# A nanobody against a Flavobacteriaceae HMA domain-containing protein

The surface this nanobody covers is a patch of helices and adjoining loops, where aromatic side chains mix with polar and charged ones. It belongs to an HMA domain-containing protein from Flavobacteriaceae, and the sequence shown may be just one domain of that protein.

Target sequence: MLPPFRSEIRNSPSQQTIKIYLSDESLDANIKSHLEHFTEIESIEITDTIEQNRADENLTIILKDSVDINRMKASIDSSLWWYFERDMADD

Starting nanobody (VHH, 115 residues): EVQLVESGGGLVQTGDSLRLSCAASGSTLSLYEAAWFRQAPGKQRELVARVTRSGSTTYADFAKVRFTISRDTAKQTVYLQMSSLRPEDTAVYYCAVGRGFRAYWGQGTQVTVSS

The predicted pose of the binder on its target:
């Protein structure tokens, strides 16, 4: 059984980035809308292109410069686990 | 910020009862929906029980008869009363609270049920 999501820090010298991989690509817009409430996020980009059969790379989260990326990853993970686990019960 | 600390886990035998506690600090517990989840080795995290802000409860099928979620707002604590425990209930149990996009999770407490 695959988890409903996973997240990965992808930092570069110029940009703090978190990648979100969703098992269900149809939820891209819903997850983007859910996460856009975080003021620490600069932008969220939905990635529709499959690179070398990687079908689960869905969202790129770009954080504001002063954000602690490890704390932000933990906050996003907490929010998404709540979204998927609670919403499964509601749906 | 809400901080959650689970306690009450341990090693028990088939048929035993166990009450898990989740102490909340940093905000008023009644502002949030609360839930218990569990994760066994090699399995996905799954909902055990939840209670809405209005007090409505929902249980997973495996928990429906044997487990009870409750809140004590005076003590800022969420409980999971577990009875008739079985080896397949062995897991790390997590407390979580959420409101909108914000959610907070505890570190988990291990429950091990031996035959």
């Amino acid at each position: 059984m695959l988890p409903p999501f996973r997240s990965e820090i992808r930092n570069s010298p110029s940009q703090q980035t978190i990648k979100i991989y969703l098992s269900d690509e149809s939820l891209d817009a819903n997850i983007k809308s859910h996460l856009e409430h975080f003021t620490e996020i600069e932008s969220i980009e939905i990635t529709d292109t499959i690179e070398q059969n990687r079908a689960d790379e869905n969202l790129t989260i770009i954080l504001k410069d002063s954000v602690d990326i490890n704390r932000m990853k933990a906050s996003i993970d907490s929010s998404l686990w709540w979204y998927f686990e609670r919403d499964m019960a509601d749906d | 910020e809400v901080q959650l600390v689970e306690s009450g886990g341990g090693l028990v035998q088939t048929g035993d009862s166990l009450r898990l506690s989740c102490a909340a600090s940093g905000s008023t517990l009644s502002l949030y929906e609360a839930a218990w989840f569990r994760q066994a080795p090699g399995k996905q995290r799954e909902l055990v029980a939840r209670v809405t802000r209005s007090g409505s409860t929902t249980y997973a099928d495996f928990a429906k008869v044997r487990f009870t979620i409750s809140r004590d707002t005076a003590k800022q604590t969420v409980y999971l009363q577990m009875s008739s425990l079985r080896p397949e209930d062995t897991a790390v149990y997590y407390c979580a609270v959420g409101r909108g996009f914000r959610a907070y999770w505890g570190q988990g407490t291990q429950v091990t049920v031996s035959s």

All structures and effects described here are computed, with each modelled complex judged at its interface, and none is measured. Numbering runs sequentially along each chain and follows no antibody scheme. Each variant is made from, and compared with, the parent sequence, meaning the best design up to that point. The first parent is the starting nanobody, which the calculation cannot place on the target with confidence.

Variant 1. G98E is disfavored by the calculation. The mutation puts an acidic side chain on a flexible glycine in the binder's CDR3. Neither version has a reliable placement on the target, so there are no contacts to explain the result, and the starting sequence remains the parent.

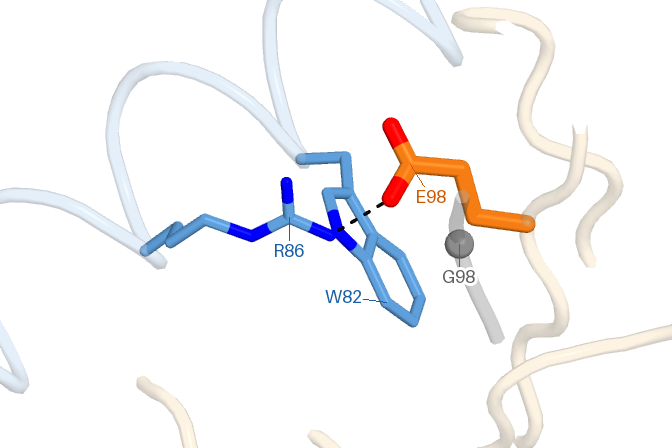
G98E near target W82 and R86, with the old side chain in gray, the new one in orange and target residues in blue. Only one of the repeated predictions is pictured each time, with dashes for its possible hydrogen bonds; the discussion ignores those that don't recur across predictions.

Variant 2. F101P greatly improves predicted binding. With phenylalanine at this CDR3 position the binding mode is uncertain. With proline a defined interface appears: the ring rests against target H37 and F38, and the residue makes a backbone hydrogen bond to target S79. Proline restricts the backbone, so it may hold the loop in a shape that suits this site while offering a compact nonpolar surface to the two aromatic rings. This variant becomes the parent sequence.

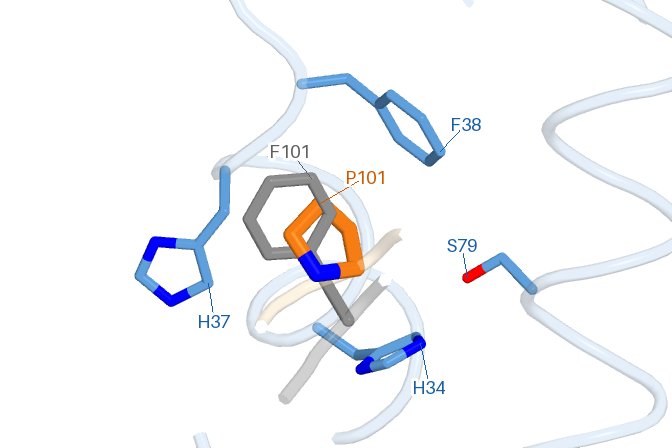
F101P with target H34, H37, F38 and S79.

Variant 3. R102Y is predicted to destabilize the complex severely. In the parent, R102 of CDR3 lies against target F38 and forms a salt bridge with target E40. Tyrosine cannot make that salt bridge, and the variant has no dependable placement. Either the lost charge or the poor fit of a broad, rigid ring could be responsible. Arginine stays.

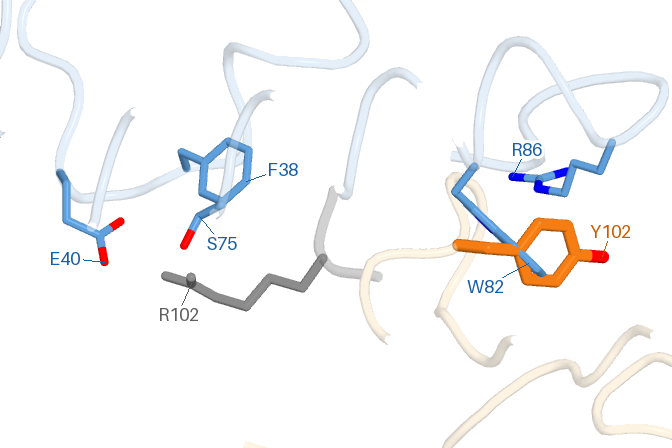
R102Y laid onto the earlier design's pose, with target F38, E40 and S75.

Variant 4. With P101I+R102Y, predicted binding is sharply reduced. The pair replaces both the CDR3 proline that meets target H37, F38 and S79 and the arginine that meets target F38 and E40, and the binding mode becomes uncertain. R102Y does comparable damage alone, so this variant says little about isoleucine at 101. Neither mutation is kept.

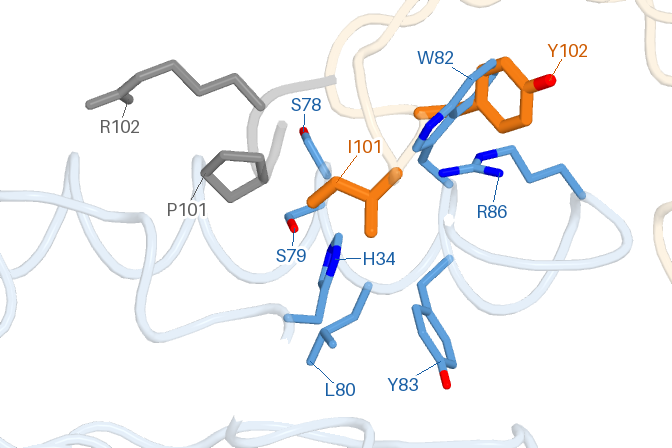
P101I+R102Y laid onto the earlier design's pose, with target residues including H34, S79 and W82.

Variant 5. E33D is predicted to impair binding. The binder's E33, in CDR1, lies against target W82, whereas the aspartate variant cannot be placed reliably. The charge is the same but the side chain is one methylene shorter, which suggests that reach, or the nonpolar stretch beside the tryptophan ring, matters here. The parent keeps glutamate.

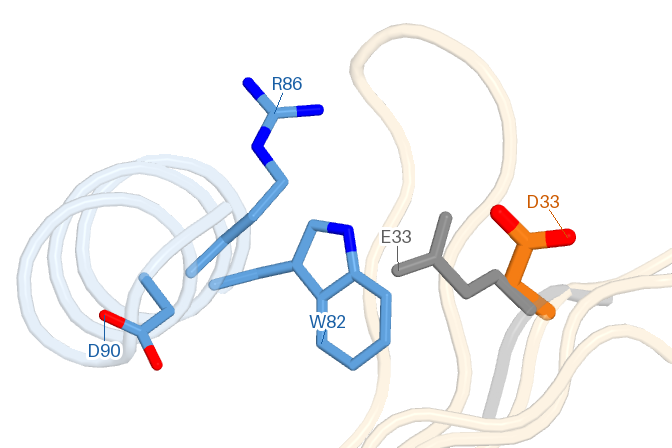
E33D with target W82, R86 and D90.

Variant 6. P101S is strongly disfavored by the calculation. The proline's contacts with target H37, F38 and S79 give way to an ill-defined complex. Serine is small, so simply removing the original phenylalanine's bulk does not appear to explain the benefit of proline. Its backbone constraint, its nonpolar ring or both are more likely causes, and P101 is retained.

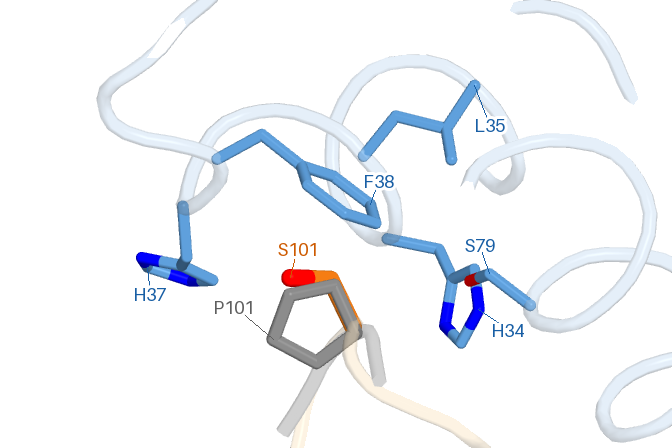
P101S with target H34, L35, H37, F38 and S79.

Variant 7. A96P brings a large drop in predicted binding. The binder's A96, at the base of CDR3, touches target W82, and with proline the model no longer settles on an interface. This position normally lies in a β-strand of the nanobody, where proline would remove a backbone hydrogen-bond donor and could distort the start of the loop. The mutation is discarded.

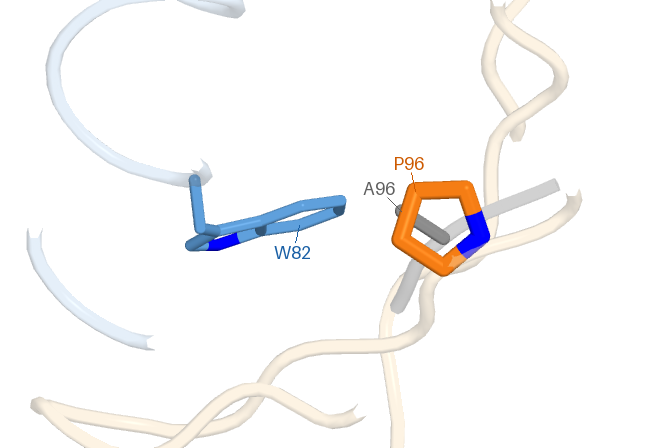
A96P with target W82.

Variant 8. A96W is predicted to impair binding severely. The small methyl group that meets target W82 becomes the largest side chain available, and no trustworthy complex results. Two tryptophans can stack in principle, but here the new ring probably takes up space that the target's own ring needs. Alanine remains at 96.

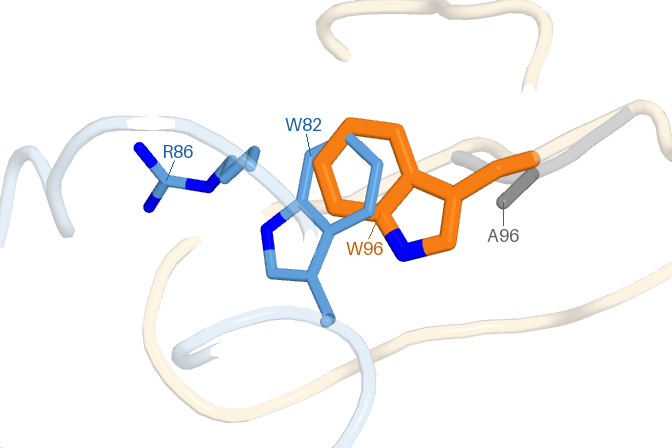
A96W laid onto the earlier design's pose, with target W82 and R86.

Variant 9. For A103P, predicted binding is much reduced. The binder's A103, near the end of CDR3, is another alanine in contact with target W82, and the proline variant loses the defined binding mode. The restriction that seems to help at 101 may force an unsuitable backbone shape two residues later. The parent is unchanged.

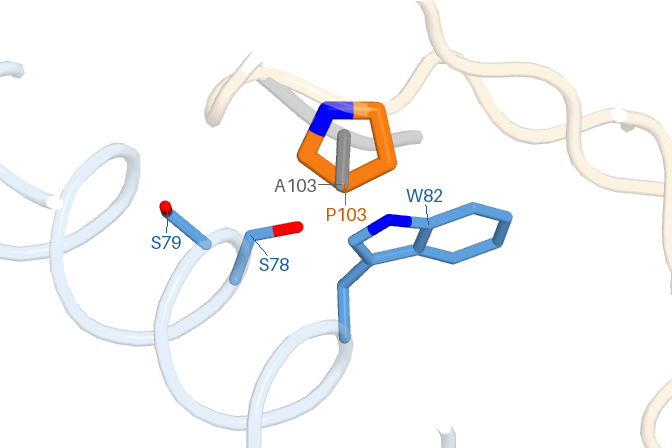
A103P with target S78, S79 and W82.

Variant 10. E33Y is predicted to destabilize the complex substantially. An aromatic ring replaces the CDR1 glutamate beside target W82, and the nanobody's position becomes uncertain. Tyrosine adds bulk and removes a negative charge in the neighborhood of target R86. Taken with E33D, this suggests that both the shape and the charge of glutamate suit the site, and E33 stays.

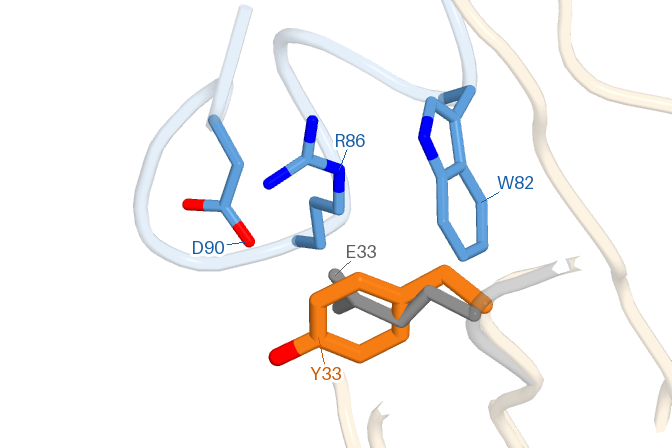
E33Y laid onto the earlier design's pose, with target W82, R86 and D90.

Variant 11. A103L is heavily disfavored by the calculation. Leucine keeps the nonpolar character of the CDR3 alanine that touches target W82, yet the variant cannot be docked with confidence. Crowding is a plausible cause. With proline also disfavored, the position seems to need a small side chain on an ordinary backbone, and A103 is kept.

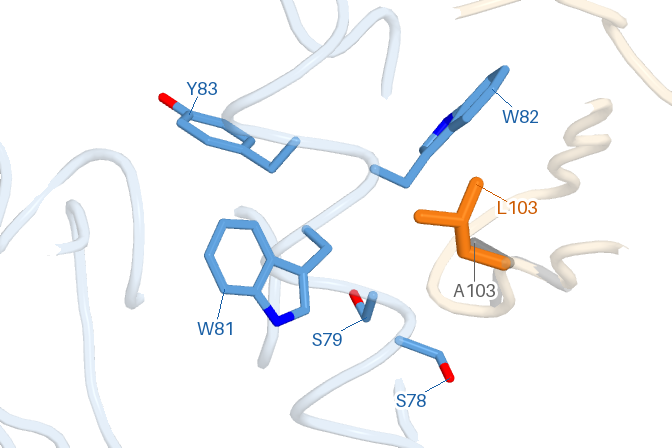
A103L laid onto the earlier design's pose, with target S78, S79, W81, W82 and Y83.

Variant 12. A35L greatly reduces predicted binding. The binder's A35, at the end of CDR1, also sits against target W82, and with leucine there is no dependable interface. As at binder positions 96 and 103, a larger side chain probably fills room that the tryptophan would otherwise occupy. The mutation is not carried forward.

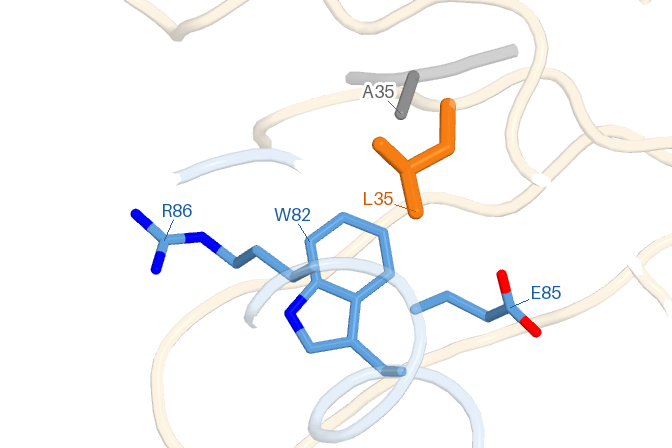
A35L with target W82, E85 and R86.

Variant 13. T58Y+R102H is predicted to stabilize the complex. Position 58, in the binder's CDR2, makes no consistent contact with the target as either threonine or tyrosine. In CDR3, H102 keeps the contact with target F38 but gives up arginine's salt bridge to target E40. That bridge is therefore dispensable in this background, and the trouble with tyrosine at 102 may lie more in its size or shape. The contacts do not account for the gain, and neither mutation can be credited separately. Both enter the parent sequence.

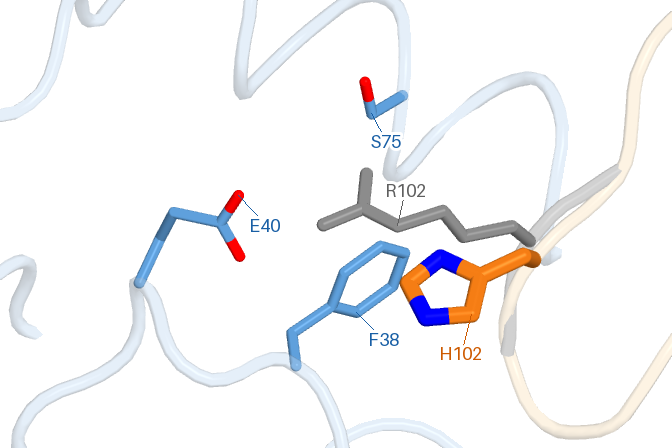
R102H with target F38, E40 and S75.

Variant 14. R53T is favored by the calculation. Neither the arginine nor the threonine at this CDR2 position touches the target consistently, so direct contacts offer no explanation. An indirect effect on loop shape or overall charge is possible. T53 joins the parent sequence.

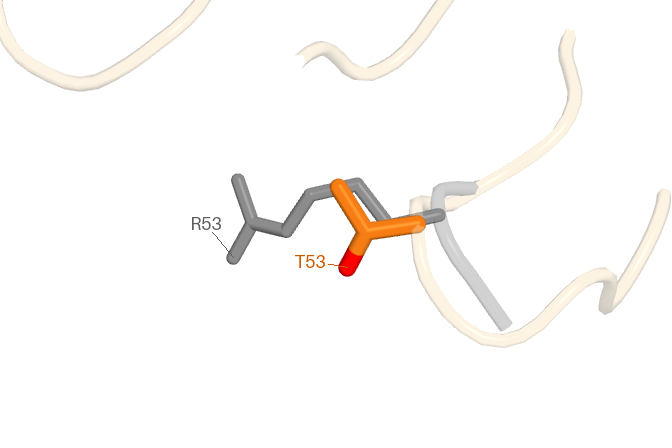
R53T, with no target residue close enough to be drawn.

Variant 15. With A35P, predicted binding falls steeply. The CDR1 alanine's contact with target W82 is lost along with any clear binding mode. Proline may disturb the β-strand that holds this residue facing the target. Together with A35L, the result points to a need for both small size and a regular backbone, and alanine stays.

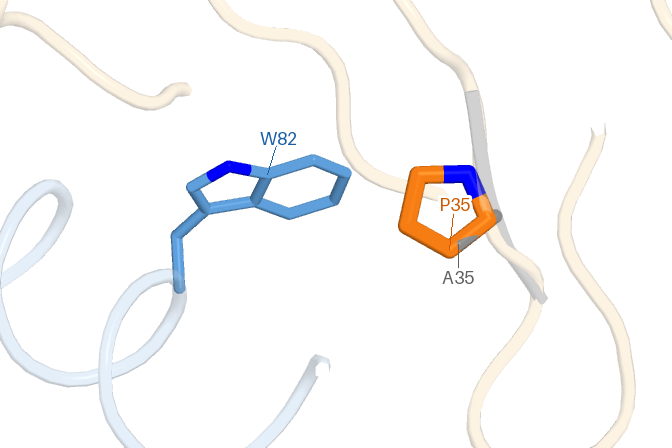
A35P laid onto the earlier design's pose, with target W82.

Variant 16. G98I is predicted to impair binding. In the parent, this CDR3 glycine only grazes target W82. Isoleucine makes fuller contact with W82 and also reaches target Y83, but the nanobody sits on the target differently, so these contacts are not simple additions to the old interface. Since glutamate is also disfavored here, in the starting sequence, the loop may rely on glycine's flexibility or small size. G98 is retained.

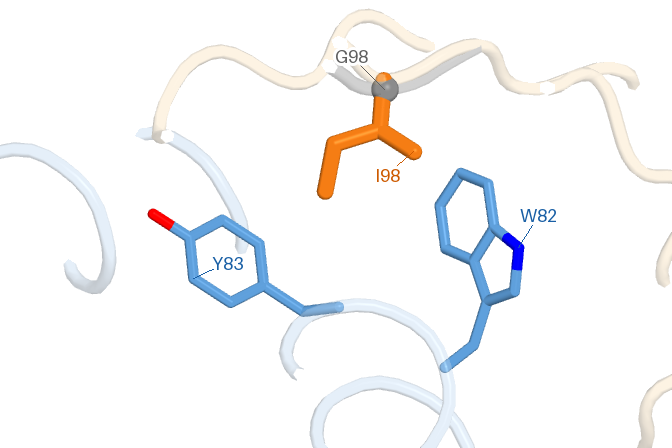
G98I with target W82 and Y83, the old binder laid onto the new pose.

Variant 17. L31D+H102Y is predicted to destabilize the complex markedly. The binder's L31, in CDR1, has no consistent target contact, while H102 in CDR3 rests against target F38. The double mutant cannot be placed reliably. Tyrosine at 102 is a likely culprit, since every variant carrying it fares badly, but the effect of L31D is not isolated. Neither mutation is kept.

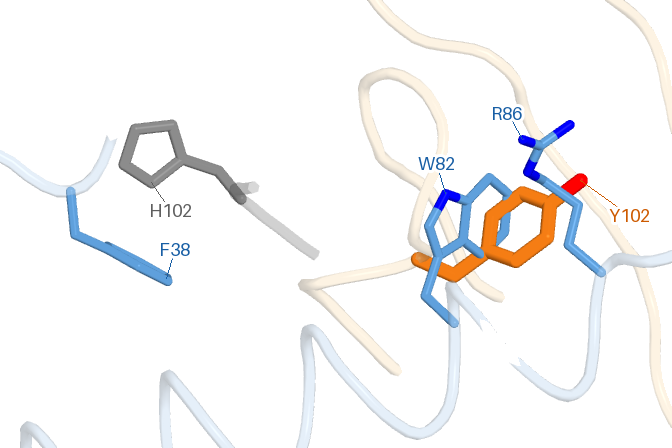
H102Y laid onto the earlier design's pose, with target F38, W82 and R86.

The best design overall is variant 14, which carries R53T+T58Y+F101P+R102H. Its predicted binding is far better than that of the starting nanobody, although its modelled interface is only moderately confident.

Final sequence: EVQLVESGGGLVQTGDSLRLSCAASGSTLSLYEAAWFRQAPGKQRELVARVTTSGSTYYADFAKVRFTISRDTAKQTVYLQMSSLRPEDTAVYYCAVGRGPHAYWGQGTQVTVSS

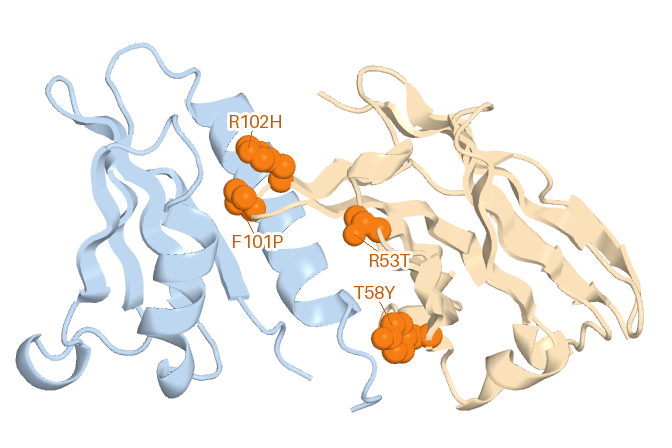
The whole final complex, with the target in pale blue, the binder in pale orange and the side chains that differ from the start as orange spheres.

## What the predictions favor at this target

The modelled interface centers on target W82, which is surrounded by binder E33, A35, F37, A96, A103 and W105. The predictions favor alanine at binder positions 35, 96 and 103, apparently leaving room for the ring, and glutamate at 33, which in the final model also forms a salt bridge with target R86. At target H37 and F38 they favor proline at binder position 101, which also makes a backbone hydrogen bond to target S79. Beside it, histidine or arginine at 102 can lie against F38.

The binder's framework supplies much of the rest, though no variant tests these residues. Its F37 also meets target E85 and R86, its R45 forms a salt bridge with E85, and its Q44 touches target M1. Binder W105 lies against target S78 and W81 and hydrogen-bonds to the S78 backbone. Binder R50 contacts target R86 despite their like charges. Away from direct contact, the calculation favors T53 in the binder, and Y58 at least in combination with H102.

The predictions argue against proline or bulky side chains at binder positions 35, 96 and 103, aspartate or tyrosine at 33, glutamate or isoleucine in place of G98, serine or the original phenylalanine at 101, and tyrosine at 102.